# Reading a nanobody interface on a COG4315 lipoprotein

The target, a COG4315 family predicted lipoprotein from Micromonospora avicenniae: MNRRTHVVRVGATVAALAALAGCAQQNGGASAAPSASQPAASASSGSGASGAVFGTADTSLGKVLTDSHGFTLYRFDPDTPTSSACTGECAALWPPVTGMPSAASGITLPGKLSTISRPDGSMQAVYDGHPAYRYAQDRAPGQTNGEGVLGTWHVIKPDAGAAAGPSTTSAPSAAATTGSGSTSLY

The starting nanobody: QVQLVETGGGLVQAGGSLRLSCAASGRTSSIDIMAWFRQAPGTEREFVALIFDNGYTKYADSVKGRFVISRDNDKNMAYLQMNSLKSEDTAIYYCGAASLSTIPGKGFNPEDFYWGQGTQVTVSS

The nanobody's CDR2 meets the target around Phe76, Asp77 and Pro78. CDR3 reaches from the target's helical Glu89, Cys90 and Leu93 to its glycine-rich loop, Asn145 to Thr152.

Every structure and binding verdict here comes from computation, not experiment. Numbering is sequential along each chain, with no antibody scheme. Each step makes substitutions in the binder and is compared with the parent, the best design so far.

## 1. Y56L and G107K

Binder Tyr56 rests against target Asp77 and Pro78, while Gly107 makes backbone hydrogen bonds with target Gly148, Leu150 and Gly151. Do these substitutions tend to improve or spoil binding?

Prediction: They spoil it badly. No reliable bound arrangement emerges. Lysine may crowd the close backbone pairing, though losing the aromatic ring could also matter.

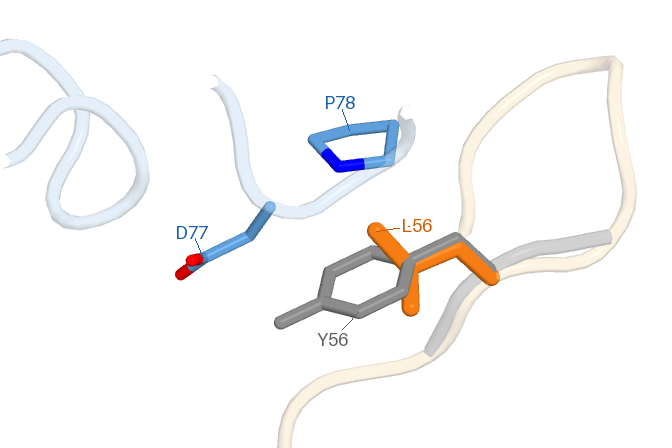
Y56L overlaid on the parent's pose near target Asp77 and Pro78, with the old side chain gray, the new orange and target residues blue. Dashes in these pictures mark polar contacts in a single prediction; the discussion ignores those that don't recur across predictions.

## 2. P104T

In CDR3, Pro104 lies against target Val149 and Leu150. Is the threonine variant worse at binding than the parent?

Prediction: No, it's better, and becomes the parent. Thr104 packs against target Leu93 instead, and binder Phe52 reaches target Leu150, although binder Ser101 loses its hydrogen bond to target Glu89. Removing proline's constraint may let the loop settle more comfortably.

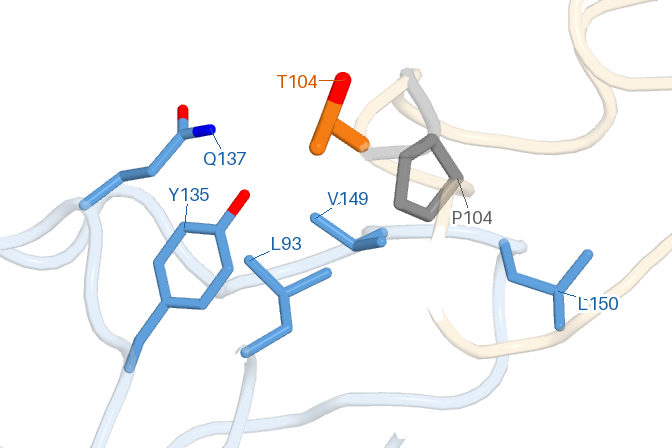
P104T among target Leu93, Val149 and Leu150.

## 3. T104R and G107T

Binder Thr104 touches target Leu93, and Gly107 pairs with the glycine-rich loop. Gain, loss or no change?

Prediction: Loss. Arg104 still touches Leu93, but Thr107 holds no lasting contact, and the salt bridge from binder Lys58 to target Asp77 disappears. Position 107 may have no room for a side chain, though neither substitution is tested alone.

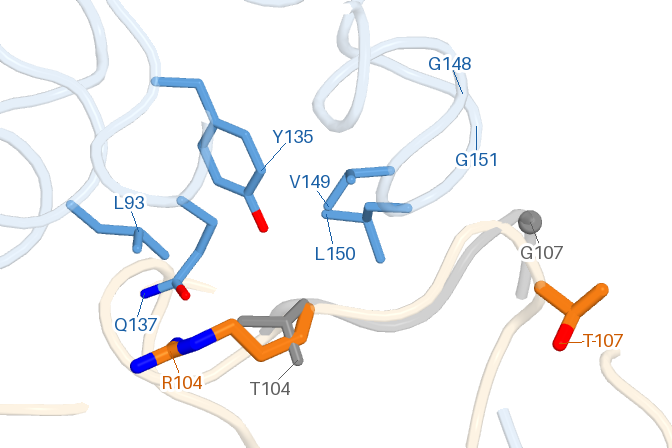
T104R and G107T with target Leu93 and Gly148 through Gly151.

## 4. S30G and K106P

Ser30, in CDR1, has no regular target partner; binder Lys106 hydrogen-bonds to the backbone of target Asn145 and Glu147. Does this variant bind less or more avidly?

Prediction: Less avidly. Gly30 remains uninvolved, and Pro106 only grazes the loop. The Lys58 salt bridge and binder Gly105's backbone bond to target Leu150 also go. Proline, which cannot donate hydrogen bonds, is the likelier cause.

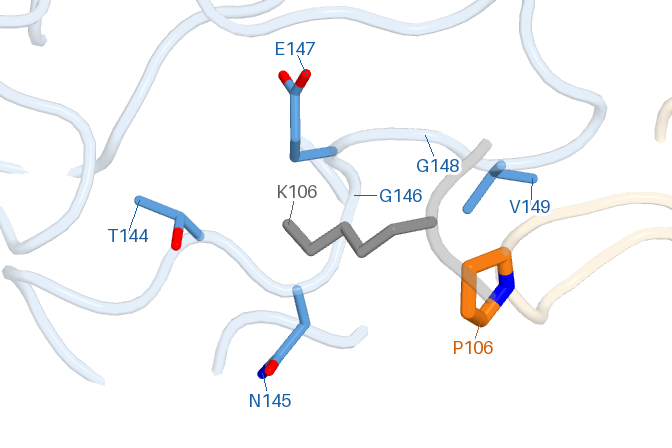
K106P beside target Asn145 through Val149.

## 5. Y56V, S101N and I103N

In the parent, Tyr56 covers target Asp77 and Pro78, Ser101 touches target Glu89, and Ile103 touches target Leu150. Is this trio bad news for binding?

Prediction: Yes, very bad news. Asn101 adds a hydrogen bond to Glu89, but Val56 reaches only Pro78. Polar Asn103 now lies against Leu150, which loses contact with binder Ile33 and Phe52. Poorer hydrophobic cover plausibly outweighs the new bond.

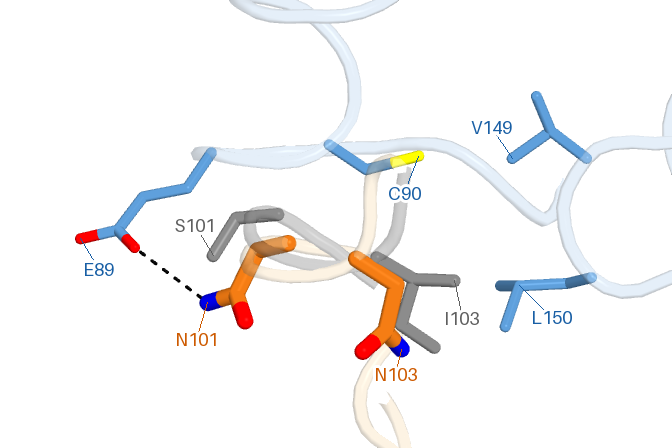
S101N and I103N near target Glu89 and Leu150.

## 6. L50V and L100F

Binder Leu50 just brushes target Leu150, while Leu100 nestles against target Phe76 and Cys90. Would this pair make binding worse or better?

Prediction: Worse. Val50 loses touch, and Phe100 extends its contacts to Leu150. However, the Lys58 salt bridge, Thr104's packing and one Gly107 backbone bond vanish. The larger ring may shift the binder, though valine could share the blame.

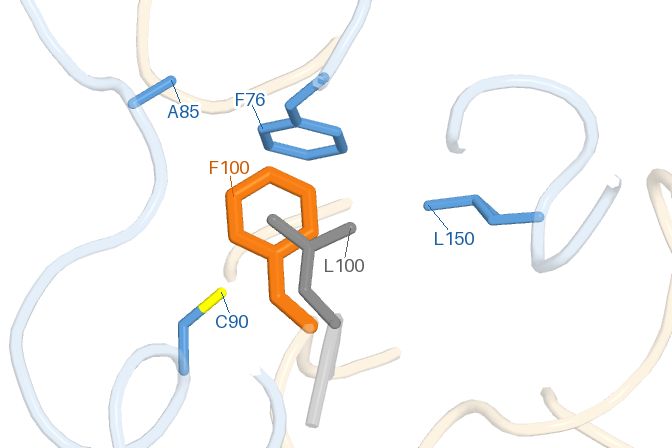
L100F among target Phe76, Cys90 and Leu150.

## 7. F52Y

In CDR2, Phe52 sits against target Phe76, Pro78 and Leu150. Does adding a hydroxyl tend to improve or spoil binding?

Prediction: It spoils it badly. Tyr52 keeps those partners and adds packing and a hydrogen bond with target Thr152, so the contacts do not explain the result. Perhaps burying a hydroxyl in this hydrophobic patch costs more than the bond repays.

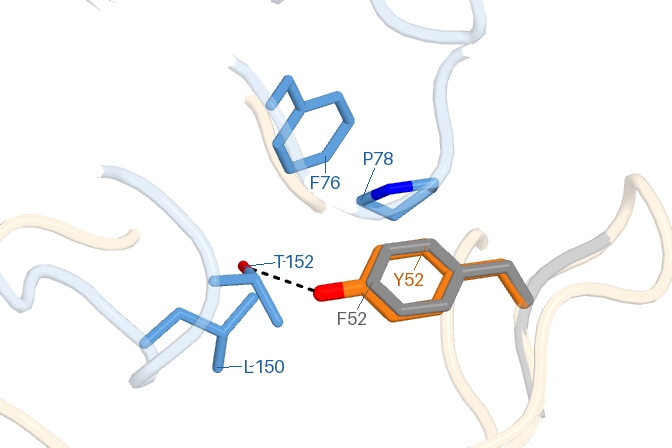
F52Y with target Phe76, Pro78, Leu150 and Thr152.

## 8. K106P

Now binder Lys106, bonded to the backbone of target Asn145 and Glu147, changes alone. Is the variant worse than the parent?

Prediction: Yes, worse. Pro106 merely skims the loop, and the Lys58 salt bridge and Gly105 backbone bond disappear again. Proline is therefore enough to produce a loss like that in step 4, probably by removing hydrogen bonds and constraining CDR3.

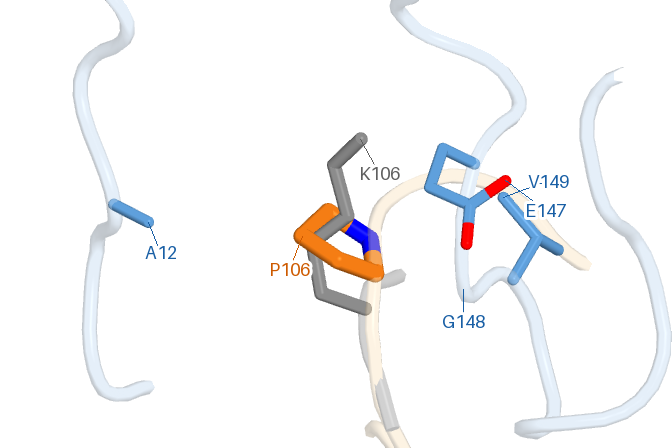
K106P near target Glu147, Gly148 and Val149.

## 9. Y56H, K58N and K106H

Binder Tyr56 packs against target Asp77 and Pro78. Lys58 pairs with Asp77 and bonds to target Gly151's backbone, while Lys106 holds target Asn145 and Glu147. Gain, loss or no change?

Prediction: A large loss. His56 keeps the packing and adds a bond to Asp77's backbone. Asn58 retains Gly151 but loses the salt bridge, and His106 retains Glu147 but loses Asn145. The shorter replacements probably lack lysine's reach and charge, though their effects cannot be separated.

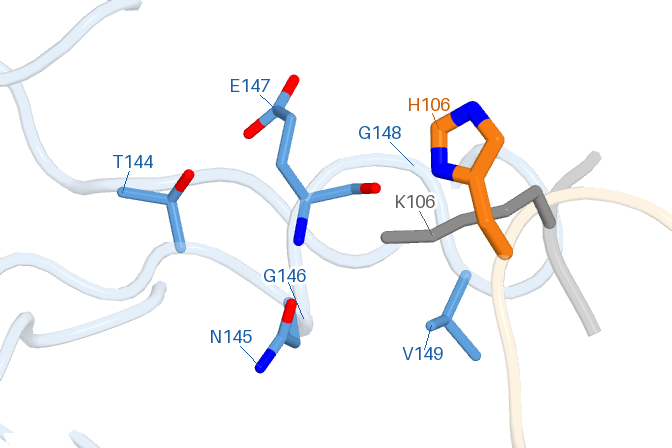
K106H beside target Asn145 through Val149.

## 10. D53T, G105S and F108Y

Binder Asp53 has no stable target contact, Gly105 pairs backbones with target Leu150, and Phe108 touches target Leu150 and Gly151. Does this variant bind less or more avidly?

Prediction: More avidly, and all three carry forward. Thr53 stays uninvolved, Ser105 preserves the backbone bond, and Tyr108 packs only against Leu150. Binder Lys106 gains packing on target Gly148, while Lys58 and Gly107 each lose a hydrogen bond. These contacts do not explain the gain or single out a substitution.

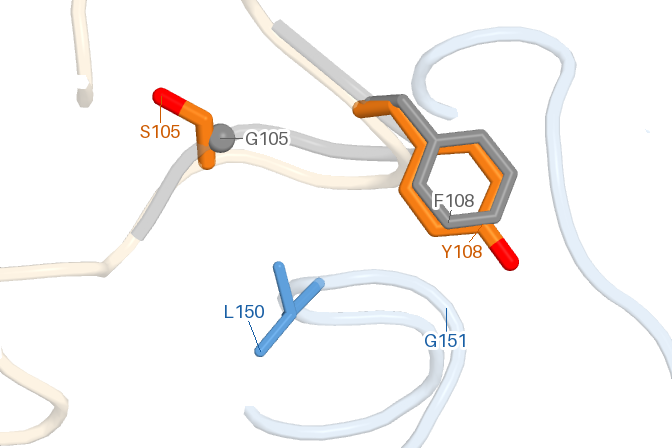
F108Y and G105S by target Leu150 and Gly151.

## 11. I103L and Y108H

Binder Ile103 and Tyr108 both lean on target Leu150. Is this pair bad news for binding?

Prediction: Yes, it's bad news. Both replacements still touch Leu150, and His108 even bonds to its backbone, so the contacts leave the loss unexplained. Different branching or a smaller, more polar ring may fit less snugly.

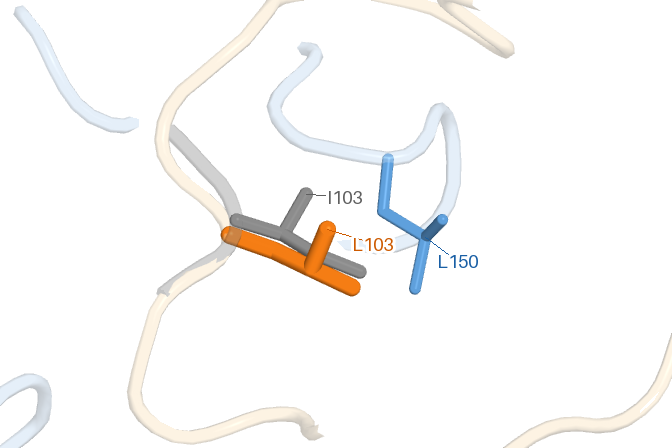
I103L against target Leu150.

## 12. K106P

In the current parent, Lys106 bonds to target Asn145 and Glu147 and packs against Gly148. Would proline make this binder worse or better?

Prediction: Worse. Pro106 hardly meets the loop, although binder Lys58 and Gly107 recover their hydrogen bonds. The salt bridge survives this time, which points to lysine's own contacts as the important loss.

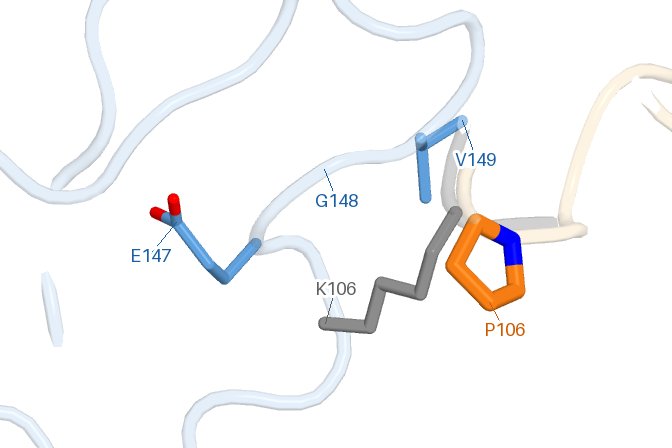
K106P alongside target Glu147, Gly148 and Val149.

## 13. S30G

Binder Ser30 makes no lasting contact with the target. Does glycine tend to improve or spoil binding?

Prediction: It seems to do neither, so the parent stays. Gly30 finds no partner either, consistent with a position outside the interface.

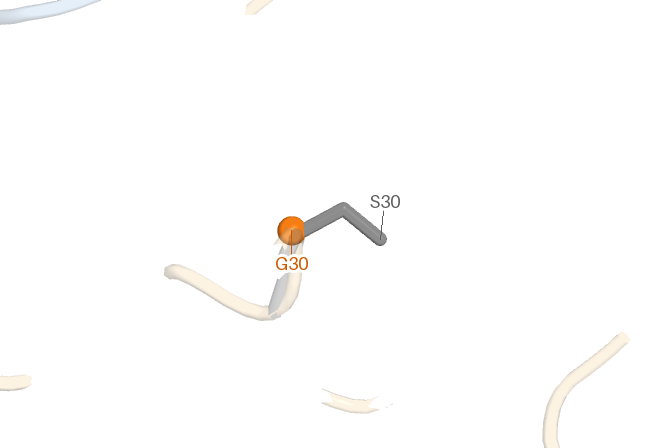
S30G, with no target residue near enough to draw.

## 14. T57P and S99R

Neither Thr57 in CDR2 nor Ser99 in CDR3 steadily engages the target. Is this variant worse than the parent?

Prediction: No, it's better, and both substitutions are kept. Arg99 forms a salt bridge with target Glu89, while Pro57 gains no partner. The long, positive side chain is the likely benefit, though proline might help by stiffening CDR2.

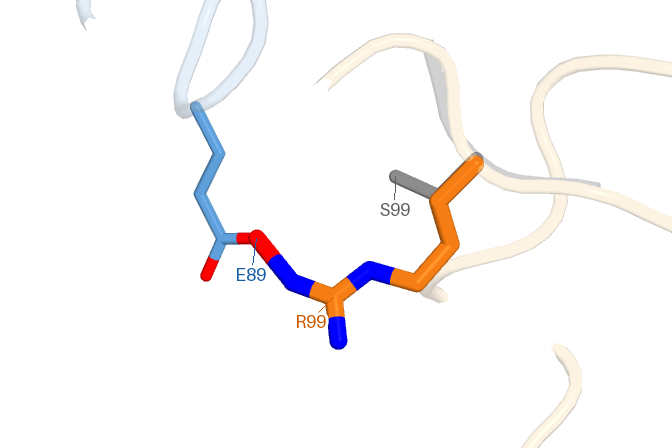
S99R and target Glu89.

## 15. K58G, L100E and T104A

Binder Lys58 pairs with target Asp77 and touches Thr152. Leu100 packs against target Phe76 and Cys90, and Thr104 against target Leu93 and Gln137. Gain, loss or no change?

Prediction: A large loss, with no dependable placement of the binder. Glycine cannot form the salt bridge, glutamate brings charge to a hydrophobic patch, and alanine offers less surface. Any of these could contribute.

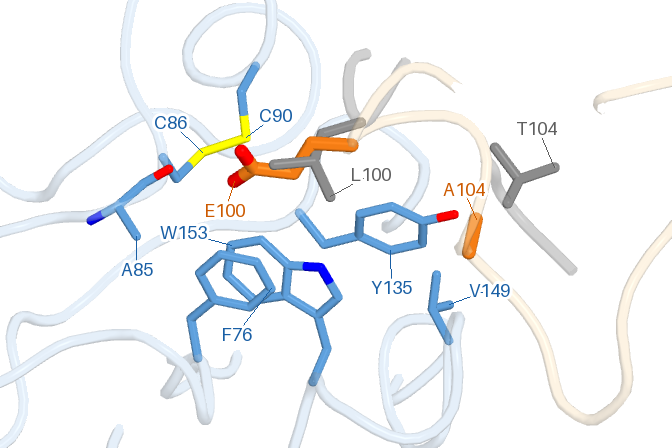
T104A and L100E overlaid on the parent's pose near target Phe76, Cys90 and Tyr135.

## 16. N54A

In CDR2, Asn54 hydrogen-bonds to the backbone of target Pro78. Does the alanine variant bind less or more avidly?

Prediction: Less avidly. Ala54 only brushes target Ala85. Its methyl group cannot replace the amide's hydrogen bond, which probably accounts for the loss.

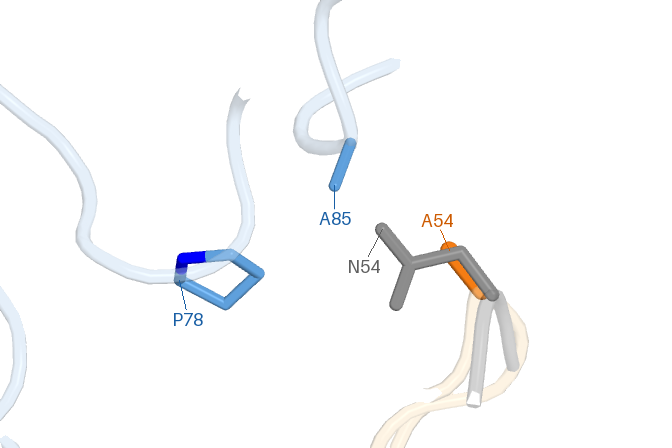
N54A near target Pro78 and Ala85.

## What this target wants

The best design comes from step 14. It carries D53T, T57P, S99R, P104T, G105S and F108Y, and is predicted to bind far better than the start, with a confidently modelled interface.

Its sequence: QVQLVETGGGLVQAGGSLRLSCAASGRTSSIDIMAWFRQAPGTEREFVALIFTNGYPKYADSVKGRFVISRDNDKNMAYLQMNSLKSEDTAIYYCGAARLSTITSKGYNPEDFYWGQGTQVTVSS

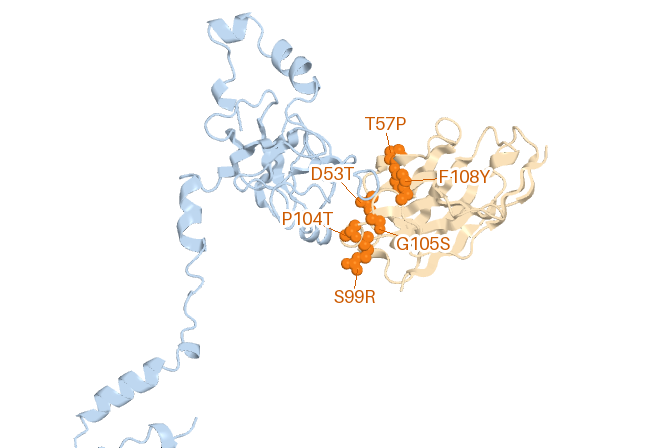
The final complex, with the target pale blue, the binder pale orange and side chains changed from the start as orange spheres.

The predictions favor hydrophobic cover for target Phe76, Pro78, Cys90 and Leu150, supplied by binder Phe52, Tyr56, Leu100, Ile103 and Tyr108. They favor threonine over proline at binder position 104, beside target Leu93.

Around that core, they favor long, positive side chains: binder Lys58 for target Asp77, Arg99 for target Glu89, and Lys106 for the backbone of target Asn145 and Glu147. Binder Asn54 supplies a hydrogen bond to target Pro78, while Ser105 and Gly107 pair backbones with the glycine-rich loop.

The clearest things to avoid in the binder, each modelled alone, are tyrosine at 52, alanine at 54 and proline at 106. Combined substitutions also caution against a side chain at 107, removing the charge at 58, and polar residues at 100 or 103. An extra hydrogen bond is no guarantee of better predicted binding.